Q: The target is a UBC core domain-containing protein from Ascomycota.

Target sequence: MSSIRNKRLAKELKTISTQSHRGISVSAPSLEEILVVLEISDNPLYGDRYTLRMRVPAQYPIESPETQFIVTAGSPRVPLHPHVYSNGHICLDILYSGWSPVHGIMSLALSIQSMLAGNTLAQRPPDDEQYSGRVGAQSSKKTQFVFHDDTV

Starting binder: ESNKEEIEEIFEDLDEYFRKIIKEFEDGDEDTDDVVDMIKKKIDDFYEFAKEVLEDSEDEDEEEIEKDIKELKKMFKKFIKKMVKELRRRRRRR

Here is the predicted structure of the unmutated complex.
Amino acid sequence: MSSIRNKRLAKELKTISTQSHRGISVSAPSLEEILVVLEISDNPLYGDRYTLRMRVPAQYPIESPETQFIVTAGSPRVPLHPHVYSNGHICLDILYSGWSPVHGIMSLALSIQSMLAGNTLAQRPPDDEQYSGRVGAQSSKKTQFVFHDDTV
Amino acid sequence: ESNKEEIEEIFEDLDEYFRKIIKEFEDGDEDTDDVVDMIKKKIDDFYEFAKEVLEDSEDEDEEEIEKDIKELKKMFKKFIKKMVKELRRRRRRR
């Protein structure tokens, strides 16, 4: 499976390197971790640069990359959005039940860029605090996941 | 031969993946036929992925690839039936 993942990612990264998309920069420190820097040109709510970390499982593309926002020196905050938790977790179906191998690194990046670009509400999910408390109260959540949290 | 190993690994991972999907939907409020349709479409996407793995083989000629694709298609038809049967079985036990 790692051979299949690595071949698929190498092909994707080669295609990405020969194309440009406005506001999306992809770097691959390893085949297990992809960093995507997003810029949102058409929405005044999002004036920063935002960094996605995609951790690519051995079973990729059968399973989706583990994708979240992270804070870096060049990306100082997680974007305010009703589907983006303060810890950087993203409530978007293409990362979970909507995943299929027709998607890849660039299509995920484009979906998330589009989600931010179309948003007019500068707020967190209504359960952001409850989500933080649930993580703190449930140590077994390490194996589960943030990815099984309910999203609307 | 290495293609056969890759295809076998794909099916092992698919079985594990779809068992998780079925468990997630076994107690849901969704109409069972709608979940079946979603599962079938998702399996078709994985068929196209596995087909690409075979078509990208460096060491096989076109005739061998065509034969392997026919076998792959049969394997995926059986897999669809297996997963749909498992989903319907779990929903009946509710």

A: All structures and binding effects here are computed estimates that await experimental confirmation.

Q: Can the binder substitutions F46I/F49M be regarded as beneficial?

A: No, they are predicted to be very detrimental. On binder helix 2, I46 still meets target I62 and P101, while M49 trades target I4 for I62. The smaller side chains probably cover this nonpolar surface less well, though neither can be blamed alone.

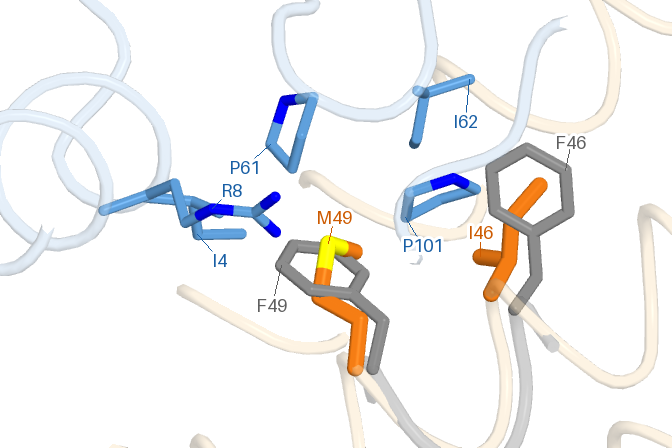
F46I/F49M near target I4, I62 and P101, with old side chains gray, new ones orange and target residues blue. In every panel, a dashed line is a polar contact in that particular model; the text counts only contacts that most of the models share.

Q: Does E9D/D45K weaken or strengthen the binder's grip?

A: It greatly weakens the predicted grip. Binder E9, on helix 1, only grazes target M1, and D9 makes no lasting contact. But binder D45, on helix 2, hydrogen-bonds to target S100 and lies against P101 and V102. Lysine reverses the charge and merely touches S100, making it the likelier culprit.

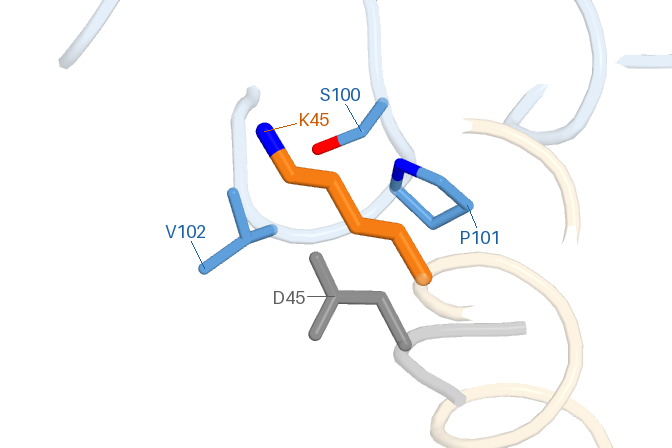
D45K beside target S100, P101 and V102.

Q: Is the E6N/D45Q mutant likely to gain or lose affinity?

A: It is expected to lose affinity. Neutral N6, on binder helix 1, gives up a salt bridge to target K7. Binder Q45 still hydrogen-bonds to target S100 but leaves P101 and V102. Either loss could matter.

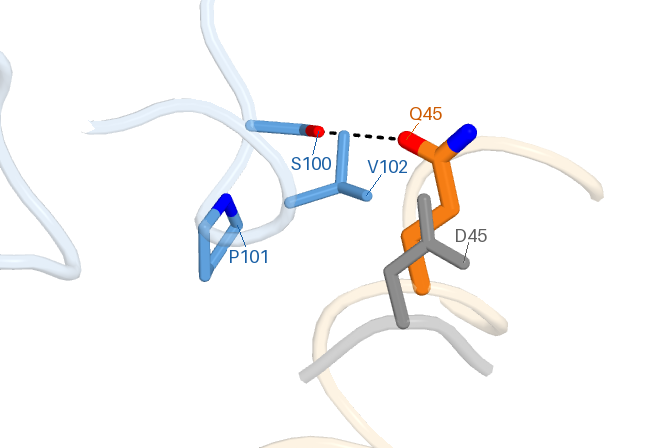
D45Q with target S100, P101 and V102.

Q: Rate Y17R as positive, negative or null for affinity.

A: Negative, by prediction. On helix 1, tyrosine rests against target I62. Arginine instead pairs with target E63, hydrogen-bonds to the Y96 backbone and touches W99. Despite further gains nearby, binder E6, I10 and L14 lose contacts with target K7, I4 and I62, respectively, which may cost more.

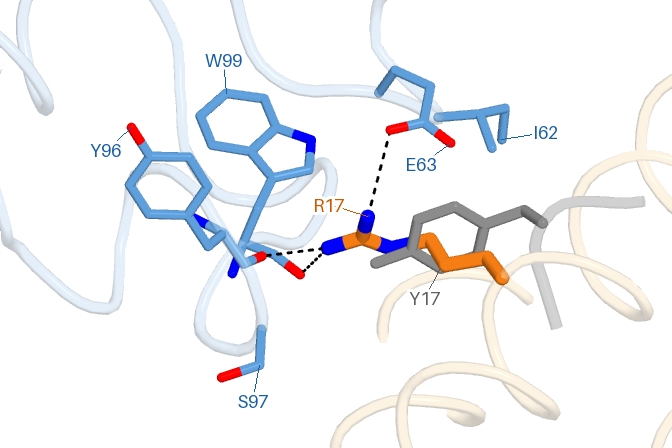
Y17R among target I62, E63, Y96 and W99.

Q: With E6M, would the complex be more or less stable?

A: About equally stable, as modelled. Methionine loses the salt bridge to target K7 and only brushes I4, suggesting that this charge pair is dispensable. The starting binder remains the working design.

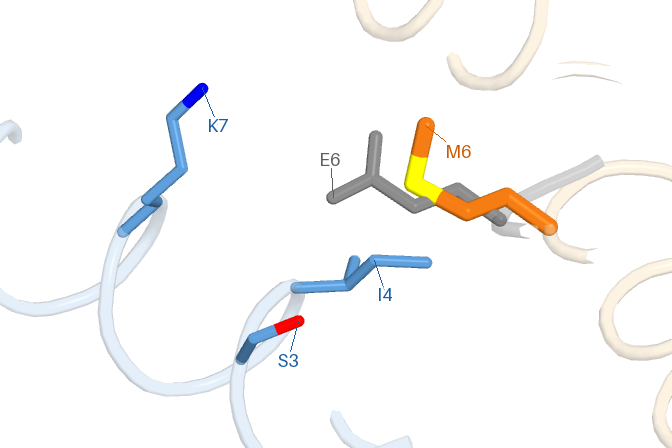
E6M near target S3, I4 and K7.

Q: Is V84I beneficial for engaging the target?

A: No, it is predicted to be inconsequential and is not kept. Neither side chain on helix 3 makes lasting contact with the target, although binder F49 picks up target I62.

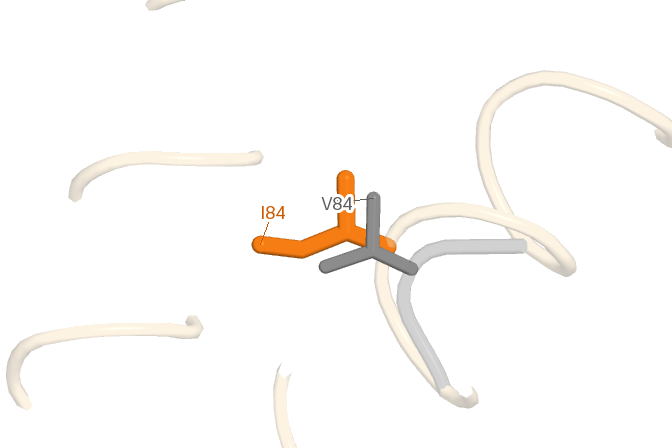
V84I, with no target residue close enough to show.

Q: Does I10L weaken or strengthen the grip?

A: It strengthens the predicted grip and joins the working design. On helix 1, isoleucine touches target I4, whereas leucine reaches M1 and I62. Binder E6 also gains a hydrogen bond to target S3. Branching farther from the backbone may suit this nonpolar patch better.

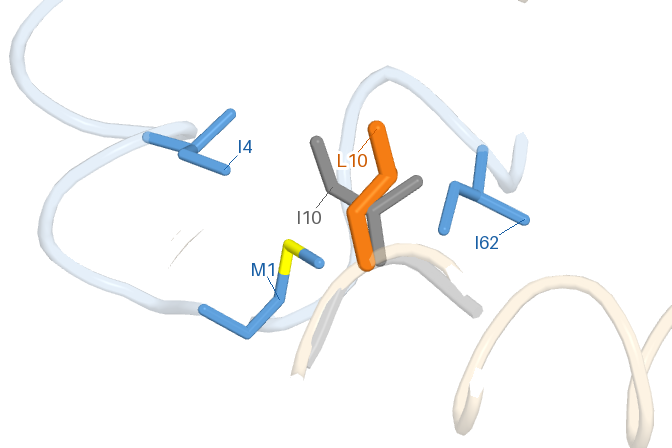
I10L with target M1, I4 and I62.

Q: Should E1Q/D45Q gain or lose affinity against that new working design?

A: A large loss is expected. Binder position 1 lies in a loop without stable target contact. Binder Q45 still touches target S100 but loses the hydrogen bond, along with P101 and V102, so it is the more plausible cause.

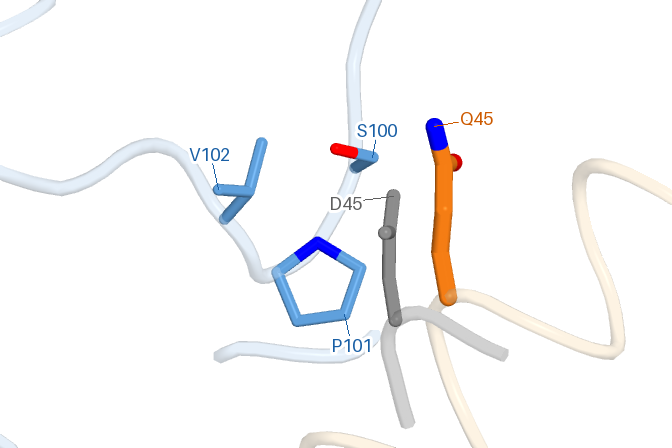
D45Q alongside target S100, P101 and V102.

Q: How does Y17V/K42Y rate for affinity?

A: Strongly negative, as computed. In the working design, Y17 lies against target I62 and E63, while binder K42, on helix 2, hydrogen-bonds to the backbone of target S97 and W99. The mutant cannot be placed reliably on the target, so its contacts are unknown. Valine lacks the reach of a ring and tyrosine lacks lysine's flexible, charged tip, so either substitution could be responsible.

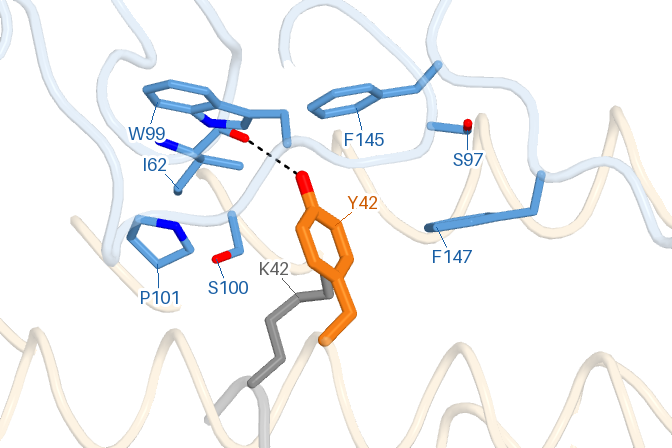
K42Y near target S97, W99, S100 and P101.

Q: If D45Y went into the binder, would the complex be more or less stable?

A: Much less stable, by prediction. Tyrosine still lies against target S100, P101 and V102, but the hydrogen bond to S100 disappears. Covering this loop apparently cannot replace a short, well-placed carboxylate.

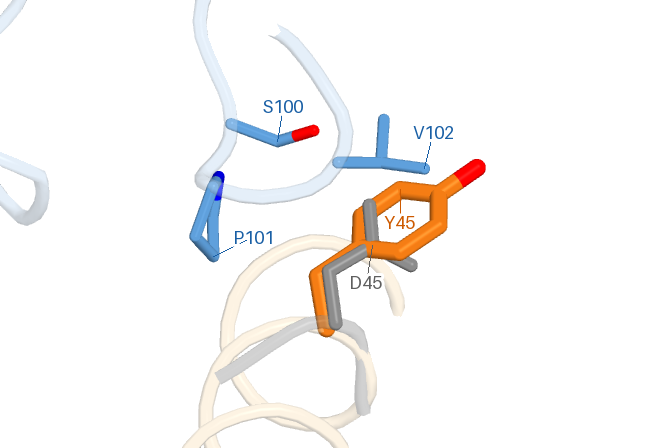
D45Y beside target S100, P101 and V102.

Q: Can D13M be regarded as beneficial?

A: No, it is modelled as detrimental. Binder D13, on helix 1, touches target M1 in the working design, and methionine moves to Q59 and I62. That exchange does not clearly explain the loss.

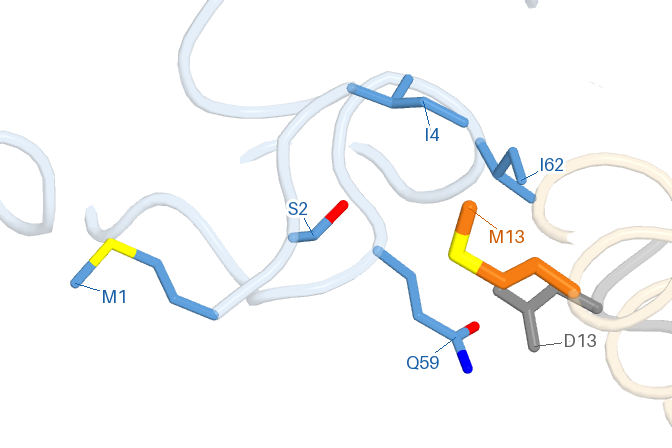
D13M among target M1, I4, Q59 and I62.

Q: Does G28Q weaken or strengthen the grip?

A: Neither; the predicted grip is essentially unchanged, and glycine stays. Position 28 sits in a binder loop, where neither residue consistently reaches the target.

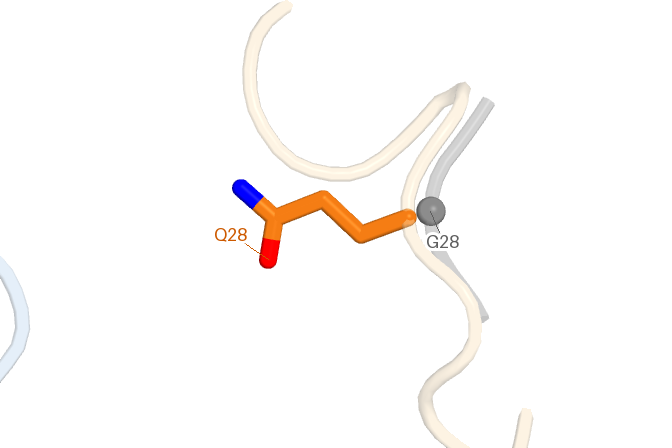
G28Q, with no target residue near enough to appear.

Q: Is the E6D/F49I mutant likely to gain or lose affinity?

A: It is expected to lose a great deal. Binder D6 preserves the glutamate's contacts with target S3, I4 and K7. Binder F49, however, spans target I4, R8, P61 and P101, and isoleucine retains only P101. Binder D45 also stops nestling against target S100. Losing the broad aromatic ring is the likelier cause, although this pair does not isolate it.

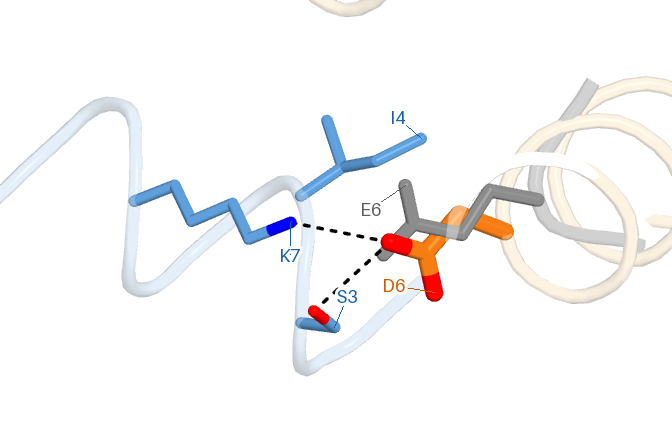
E6D next to target S3, I4 and K7.

Q: Rate G28Q/E30P as positive, negative or null.

A: Null, most likely, in the predictions, so the pair is not kept. Both positions lie in a binder loop and make no sustained target contact before or after. Binder K20 loses its salt bridge to target E63 at no evident net cost.

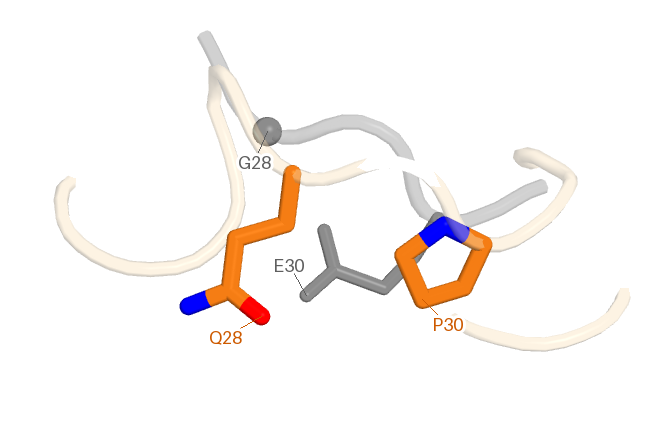
G28Q/E30P, with no target residue close enough to draw.

Q: Would E30P/F46N make the complex more or less stable?

A: More stable, as modelled, and both substitutions enter the working design. Binder position 30 still does not engage the target. On helix 2, F46 touches target I62 and P101, while asparagine keeps only P101. Elsewhere, binder E16 gains a hydrogen bond to target Q59, binder K42 settles against target S97, and binder D45 lets go of target P101.

A smaller side chain at 46 may let its neighbors seat better, but size alone is a doubtful explanation, since the mutant carrying F46I fares badly. E30P brings no predicted gain alongside G28Q, which hints at F46N, yet neither is tested alone and the credit belongs to the pair.

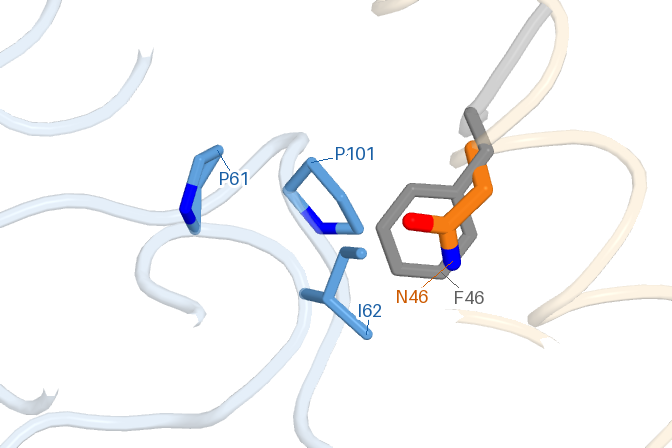
F46N with target P61, I62 and P101.

Q: Is Y17F/G28Q beneficial on that background?

A: No, it is predicted to be highly detrimental. Phenylalanine meets target I62 and E63 as tyrosine does, and binder Q28 has no lasting target contact. However, the binder shifts on the target, and its K42 no longer rests against target S97. G28Q alone is neutral in the earlier working design, so suspicion falls on the missing tyrosine hydroxyl, though the contacts reveal no specific role for it.

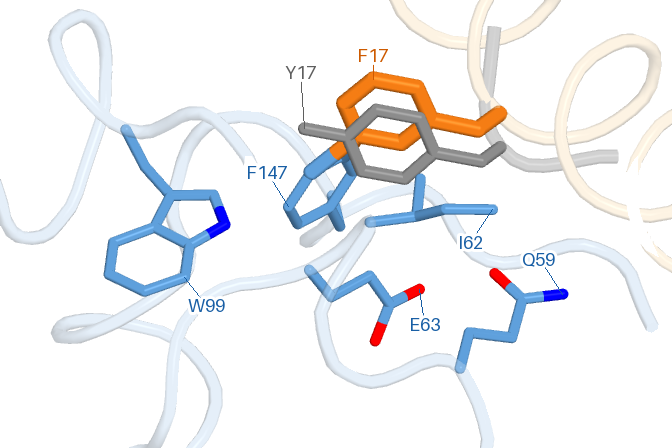
Y17F among target Q59, I62, E63 and W99.

Q: Does D45Q by itself weaken or strengthen the grip?

A: It sharply weakens the computed grip. Aspartate hydrogen-bonds to target S100 and touches both S100 and V102; glutamine is left simply touching S100. The binder changes position, and new contacts from its D13 to target Q59 and its N46 to target I62 do not compensate. This isolates D45Q as harmful, probably because the site needs aspartate's short reach, its negative charge or both.

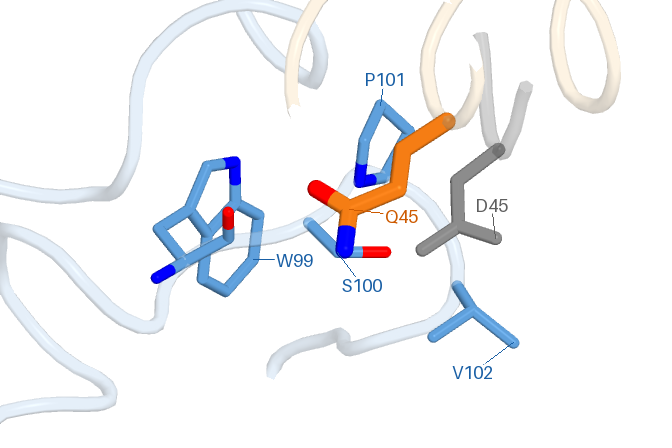
D45Q near target W99, S100, P101 and V102.

Q: Is L10V/D13A likely to gain or lose affinity?

A: It is predicted to lose affinity and is not kept. On helix 1, leucine sits against target I62, whereas the shorter valine only skims M1, I4 and I62. Alanine keeps the aspartate's contact with target Q59 and adds M1. Binder E9 also gains a hydrogen bond to the target M1 backbone, and binder F49 reaches target I62. Looser packing at position 10 may outweigh these gains, but removing D13 could contribute too, as D13M suggests.

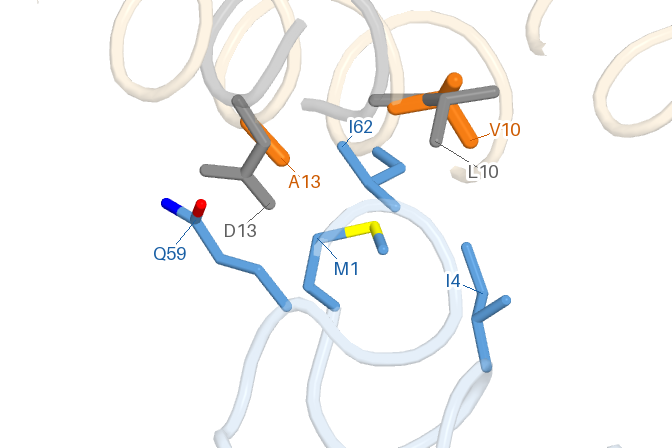
L10V/D13A with target M1, I4, Q59 and I62.

Q: Which design comes out best overall?

A: The one carrying I10L/E30P/F46N. It is predicted to bind better than the starting binder, and its interface is modelled with confidence.

Final binder: ESNKEEIEELFEDLDEYFRKIIKEFEDGDPDTDDVVDMIKKKIDDNYEFAKEVLEDSEDEDEEEIEKDIKELKKMFKKFIKKMVKELRRRRRRR

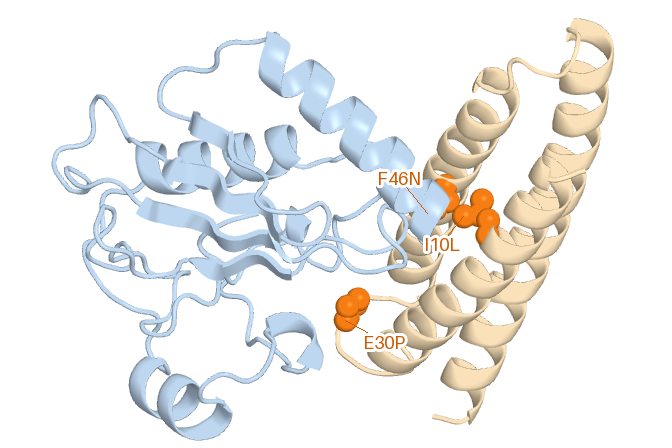
The whole final complex, with the target pale blue, the binder pale orange and the side chains that differ from the start as orange spheres.

Q: What does this target want from a binder?

A: The predictions favor two helices that cover the nonpolar patch formed by target I4, P61, I62 and P101 while hydrogen-bonding to the target loop from Y96 to S100. On binder helix 2, the clearest preference is aspartate at 45, facing target S100; every mutant with lysine, glutamine or tyrosine there does worse. They also favor a broad phenylalanine at 49, a lysine at 42 that reaches the loop's backbone, and asparagine at 46 together with proline at 30, though this evidence comes from paired substitutions.

On binder helix 1, the predictions favor leucine at 10 and tyrosine at 17, which join L14 around target I62, and aspartate at 13. The salt bridges from binder E6 and K20 look less important, and the substitutions tried at 28 and 84 make little difference alone. The changes to avoid are replacing binder D45 or Y17, shrinking binder F49 or L10, and giving up nonpolar packing for extra polar contacts.